Designing a nanobody against a fungal DUF1748 protein

How do you cover an oily stretch of helix while also accommodating the charges along it? That is the problem posed by this site on the DUF1748-domain-containing protein from Agaricomycetes incertae sedis, where aromatic and branched hydrophobic side chains lie beside aspartate and arginine.

The target sequence is: MLGTLIHWGIDAVLLSAFLAGIRRTTGLTPKLSDVPNKDVRQLLRSYLEFGEYIFDFAVVIFGRSTSFERRS

The binder is a 117-residue nanobody, which starts as: QVQLQESGGGLVQPGGSLRLSCAASGSIDDYPLLGWYRQAPGKQRELVAAIDTEGEGSYADSVKGRFTISRDNAKNTVYLQMNSLKPEDTAVYYCTALDLPGPRLYWGQGTQVTVSS

A model of the two together, with the target as the first chain:
Amino acid sequence: MLGTLIHWGIDAVLLSAFLAGIRRTTGLTPKLSDVPNKDVRQLLRSYLEFGEYIFDFAVVIFGRSTSFERRS
Amino acid sequence: QVQLQESGGGLVQPGGSLRLSCAASGSIDDYPLLGWYRQAPGKQRELVAAIDTEGEGSYADSVKGRFTISRDNAKNTVYLQMNSLKPEDTAVYYCTALDLPGPRLYWGQGTQVTVSS
Repeated sequence: MLGTLIHWGIDAVLLSAFLAGIRRTTGLTPKLSDVPNKDVRQLLRSYLEFGEYIFDFAVVIFGRSTSFERRS
Repeated sequence: QVQLQESGGGLVQPGGSLRLSCAASGSIDDYPLLGWYRQAPGKQRELVAAIDTEGEGSYADSVKGRFTISRDNAKNTVYLQMNSLKPEDTAVYYCTALDLPGPRLYWGQGTQVTVSS
């Protein structure tokens, strides 16, 4: 049971970072104006913003790793 | 919740050095990743350095070999040693703490670093 909660948390972080990647490469981001509840809308905006931060840290951390290379 | 206060910014000539400090109001051991962002006027923010709980630093390519991030858990302080500074390093530097259970990123008010001849 504890492992299941960790899995959901990891998936949530990965999804948010993936959406950040979509926005950075295509400009496409979830349409929050379709969400009628403003508290839920703000929570989703914060979740997406957190993905941008996770993406930033991932790029810097992976840039140190010998398992990754930069491609031009 | 943690509050972060940066210090050590200022005006420096190209090739000079500065050491930024970030004092935390609570234990920095609680955050899996600590880091420094910078933002120049009219540019997007950039994460330039990150440090984990084991003290391992990671750096953006733009600053590798010139900047060193470190931490002192006893003082709840994170440092950024900036050497061989270039005019391109001119920005406001923000200390940050990544809180995964939150989830949220905490950051301070920033300290100005200006590299100009």

Residues are numbered sequentially along each chain, not by an antibody scheme, and CDR1 to CDR3 are the binder's variable loops. All structures and binding changes here are computed predictions, not measurements. Each mutant is made from the running best and compared with it.

1. In the starting binder, Leu33 of CDR1 rests on the target's Phe57 and Ile61, Leu34 grazes target Phe57, and Pro103 of CDR3 meets target Phe50. How would you characterise the effect of Leu33Trp + Leu34His + Pro103Val? It is favourable: predicted binding improves, and this mutant becomes the running best. The new residues keep the same partners, while binder Arg45 loses its packing against target Tyr53. These contacts do not reveal which substitution helps.

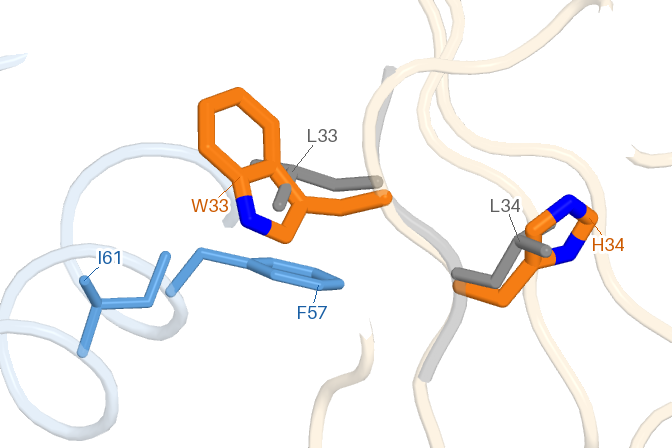
Leu33Trp + Leu34His beside target Phe57 and Ile61, with old side chains in gray, new ones in orange and target residues in blue. The close-ups each come from a single predicted structure, whose polar contacts are dashed; only those that persist from model to model count as bonds in the text.

2. Binder Ser58, in CDR2, lies against the target's Val60, Ile61 and Arg64 and hydrogen bonds to that arginine. Would you expect Ser58Asp to destabilise the complex? Yes, the modelled complex is greatly destabilised. No reliable binding arrangement emerges. Although aspartate can pair with arginine, it may be too large and too costly to strip of water beside valine and isoleucine.

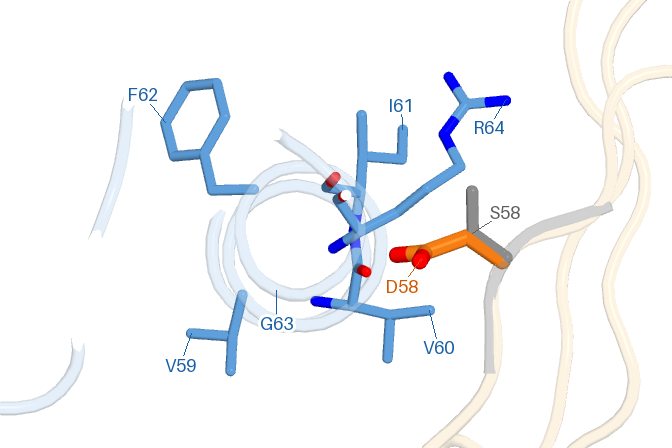
Ser58Asp overlaid on the earlier pose, with target residues Val59 through Arg64.

3. With Ser58 still against the target's Val60, Ile61 and Arg64, consider also Asp99 and Arg104 in CDR3, which only brush target Phe50. Is Ser58Tyr + Asp99Leu + Arg104His an upgrade? No, it is predicted to be a large downgrade. The binder cannot be placed with confidence. Tyrosine might crowd the helix, but any of the three substitutions could be responsible.

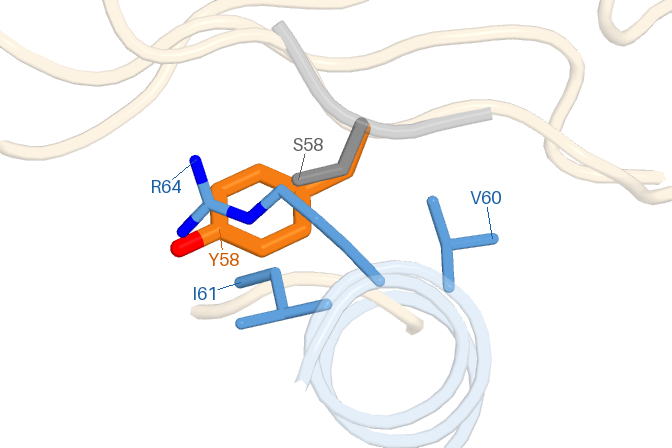
Ser58Tyr overlaid on the earlier pose, near target Val60, Ile61 and Arg64.

4. Now take binder Asp99 alone, with its glancing contact to target Phe50. Does Asp99Tyr make the association less stable? Yes, the computed association is far less stable. There is no dependable pose, and so faint an original contact cannot explain the loss. Perhaps aspartate helps CDR3 hold its shape.

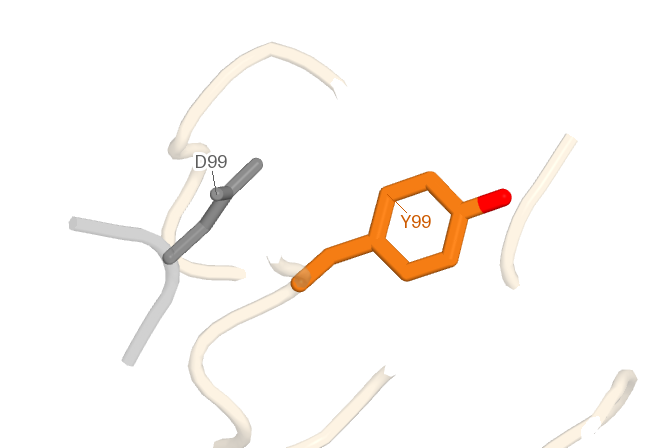
Asp99Tyr overlaid on the earlier pose, with no target residue close enough to draw.

5. Binder Ser58 touches the target's Val60, Ile61 and Arg64, and its neighbour Tyr59 just reaches that valine. In CDR3, Leu98 sits among the target's Phe50, Ile54 and Phe57. What effect does Ser58Leu + Tyr59Gln + Leu98Gln have? A very unfavourable one: predicted binding suffers heavily. The binder's placement becomes uncertain. Crowding at position 58 and a polar amide in the oily surroundings of position 98 are plausible causes, though the effects cannot be separated.

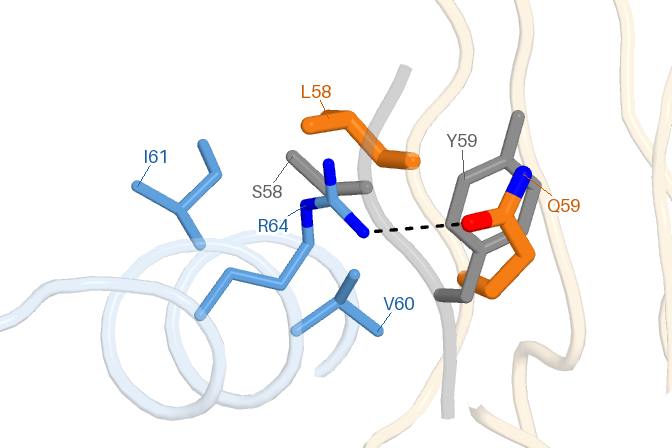
Ser58Leu + Tyr59Gln near target Val60, Ile61 and Arg64.

6. Binder Val103 leans on the ring of target Phe50. Should Val103Pro, which restores the starting residue, destabilise the complex? Yes, the complex is predicted to lose stability. Proline only skims Phe50, and binder Ser58 loses its hydrogen bond to target Arg64. This isolates a benefit of valine, which probably reaches the ring better or leaves the loop's backbone freer.

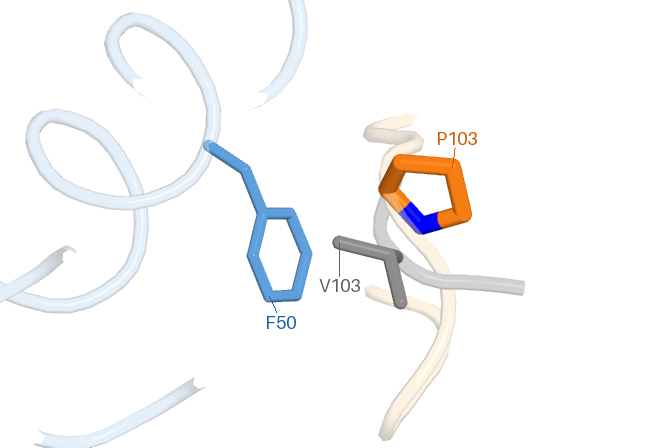
Val103Pro beside target Phe50.

7. The running best therefore still holds Val103 against target Phe50. Is Val103Ile an upgrade? No, the prediction is more of a sidegrade, and valine stays. Isoleucine meets the same ring, which suggests that either branched hydrophobic residue serves and the extra carbon adds little.

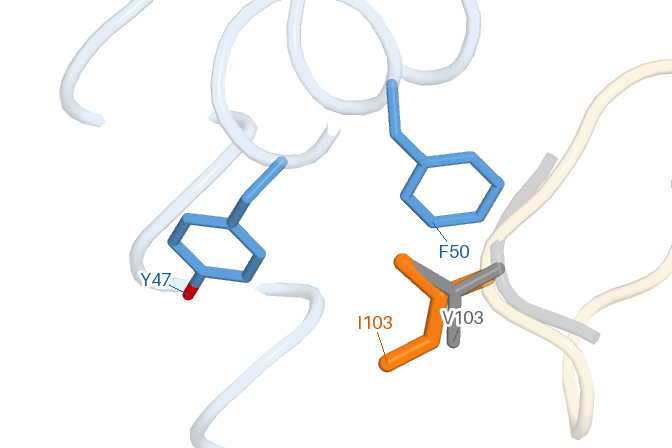
Val103Ile with target Tyr47 and Phe50.

8. Binder Trp33 covers the target's Phe57 and Ile61. Does Trp33Leu, another return to a starting residue, make the association less stable? No, the modelled association becomes more stable, and this is the new running best, retaining His34 and Val103. Leucine reaches the same partners and may fit them more comfortably than the bulky indole. The first mutant apparently gained in spite of its tryptophan.

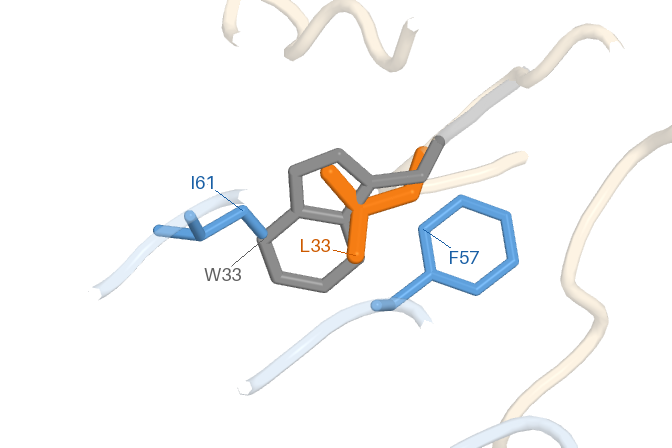
Trp33Leu beside target Phe57 and Ile61.

9. In this running best, binder Leu98 nestles against the target's Phe50 and Ile54. How would you describe the effect of Leu98Ile? It is unfavourable: computed binding suffers. Isoleucine keeps those partners and adds target Phe57, but binder Leu105 loses its own contact with that ring. Moving the branch closer to the backbone may disturb how neighbouring side chains share the surface.

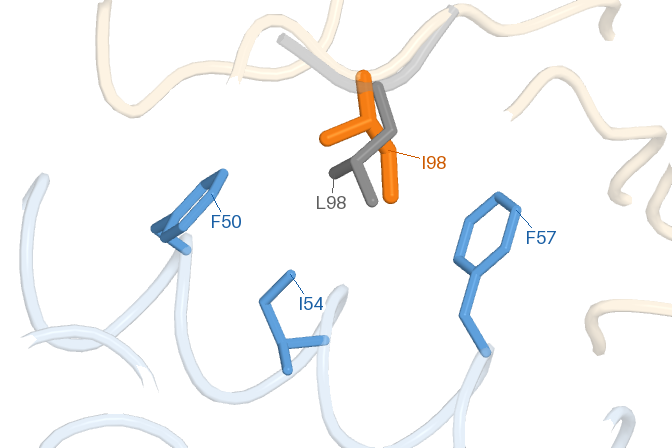
Leu98Ile among target Phe50, Ile54 and Phe57.

10. Back in CDR1, Leu33 spans the target's Phe57 and Ile61. Would you expect Leu33Ala to destabilise the complex? Yes, the predicted complex is less stable. Alanine still touches Phe57 but no longer reaches Ile61, so it is probably too short to cover this hydrophobic patch.

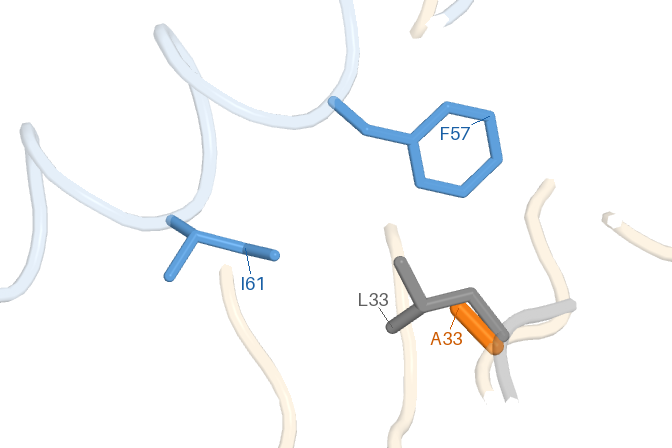
Leu33Ala beside target Phe57 and Ile61.

11. Binder Ser58 now contacts the target's Val60 and Ile61, without its earlier hydrogen bond. Is Ser58Ile an upgrade? No, a steep downgrade is predicted. No convincing pose is found. Since oily isoleucine and charged aspartate both fare badly as single substitutions, limited room is a likelier explanation than polarity alone.

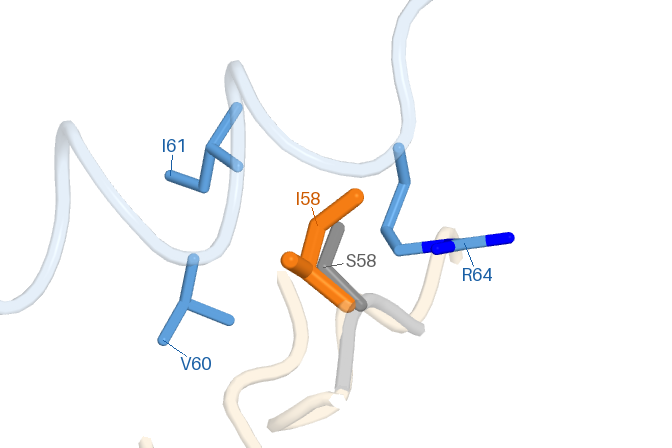
Ser58Ile overlaid on the earlier pose, near target Val60, Ile61 and Arg64.

12. Ala50, in the binder's CDR2, sits against target Phe57. Does Ala50His make the association less stable? Yes, it is expected to be much less stable. The binding geometry is left unresolved. A polar ring probably cannot fit where a methyl group lets the phenylalanine approach closely.

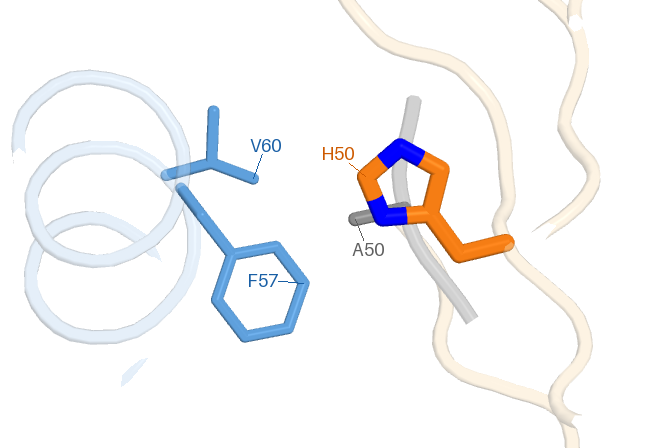
Ala50His with target Phe57 and Val60.

13. Binder Leu33 contacts target Phe57 and Ile61, binder Ser58 contacts target Val60 and Ile61, and Leu100 of CDR3 lightly touches target Phe50 and Ile54. What does Leu33Gly + Ser58Arg + Leu100Tyr do to binding? The effect is strongly unfavourable: predicted binding falls sharply. No trustworthy contacts can be read. Glycine removes a hydrophobic side chain and arginine adds bulk where room seems scarce, but no single substitution can be blamed.

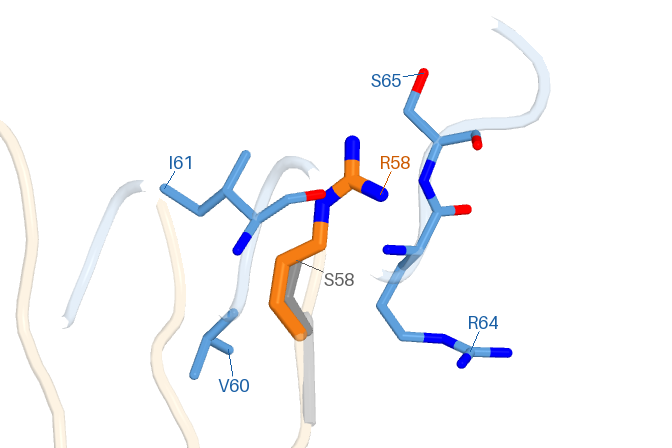
Ser58Arg overlaid on the earlier pose, near target Val60, Ile61, Arg64 and Ser65.

14. Tyr59, in the binder's CDR2, makes only marginal contact with target Val60. Would you expect Tyr59Trp to destabilise the complex? No, the modelled complex is stabilised, and this mutant becomes the running best. Trp59 lies against target Arg64 and hydrogen bonds to it through the binder's backbone, while binder Ser58 gives up contact with target Ile61. A broad indole ring suits arginine's long, positively charged side chain, and the new contacts probably outweigh that loss.

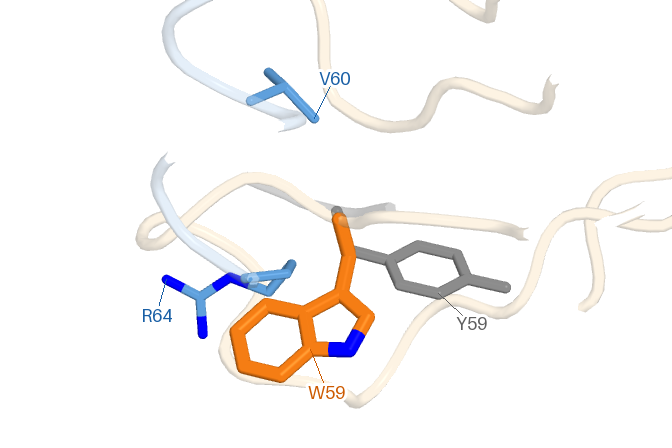
Tyr59Trp with target Val60 and Arg64.

15. Arg104, in the binder's CDR3, scarcely reaches target Phe50. Is Arg104Val an upgrade? No, it is computed to be a severe downgrade. The mutant has no well-defined placement, and the original contact does not account for this. Like Asp99, this arginine may support the loop that presents its hydrophobic neighbours.

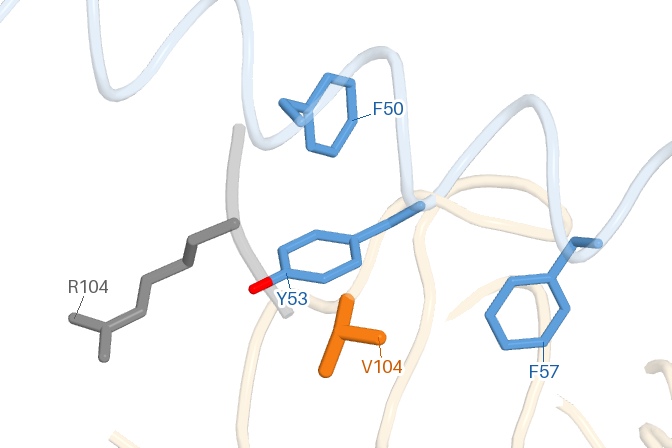
Arg104Val overlaid on the earlier pose, with target Phe50, Tyr53 and Phe57.

16. Binder Leu33 remains against the target's Phe57 and Ile61. Does Leu33Gln make the association less stable? Yes, predicted stability drops a long way. No credible pose results. Glutamine is close to leucine in size, so the likely problem is a polar amide facing side chains that offer it no good hydrogen bonds.

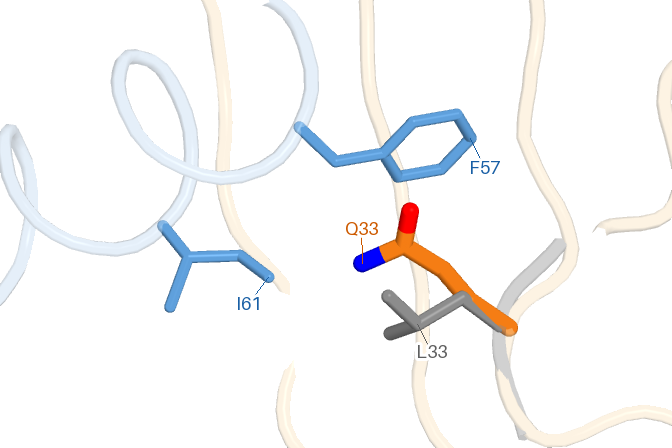
Leu33Gln overlaid on the earlier pose, beside target Phe57 and Ile61.

The best design overall is mutant 14, which differs from the start by Leu34His + Tyr59Trp + Pro103Val. Its predicted binding is far better than the starting design's, although the interface is modelled with only moderate confidence.

Its sequence is: QVQLQESGGGLVQPGGSLRLSCAASGSIDDYPLHGWYRQAPGKQRELVAAIDTEGEGSWADSVKGRFTISRDNAKNTVYLQMNSLKPEDTAVYYCTALDLPGVRLYWGQGTQVTVSS

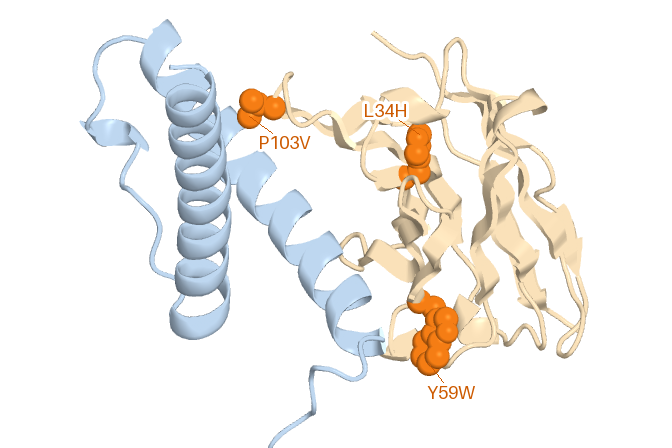
The whole final complex, with the target in pale blue, the binder in pale orange and the side chains from Leu34His + Tyr59Trp + Pro103Val as orange spheres.

What, then, does this target want? The predictions favour closely fitted hydrophobic side chains along its helix. At binder position 33, leucine suits target Phe57 and Ile61 better than the larger, smaller or polar alternatives tried. Around target Phe50, which binder Leu100 also touches, they favour leucine at binder position 98 and valine or isoleucine at 103. The binder's Leu47, Leu105 and Trp107 extend the cover over target Tyr53, Phe57 and Val60, though these are never varied, and the contribution of binder His34 is never isolated.

Among the target's charges, Arg64 favours tryptophan over tyrosine at binder position 59. In the final model, binder Asp61 also forms salt bridges with target Arg64 and Arg70, and binder Tyr37 hydrogen bonds to target Asp56. The predictions argue for keeping the binder's Ala50 and Ser58 small, keeping polar groups off the hydrophobic patch, and avoiding hydrophobic replacements for its Asp99 and Arg104, however little those residues touch the target.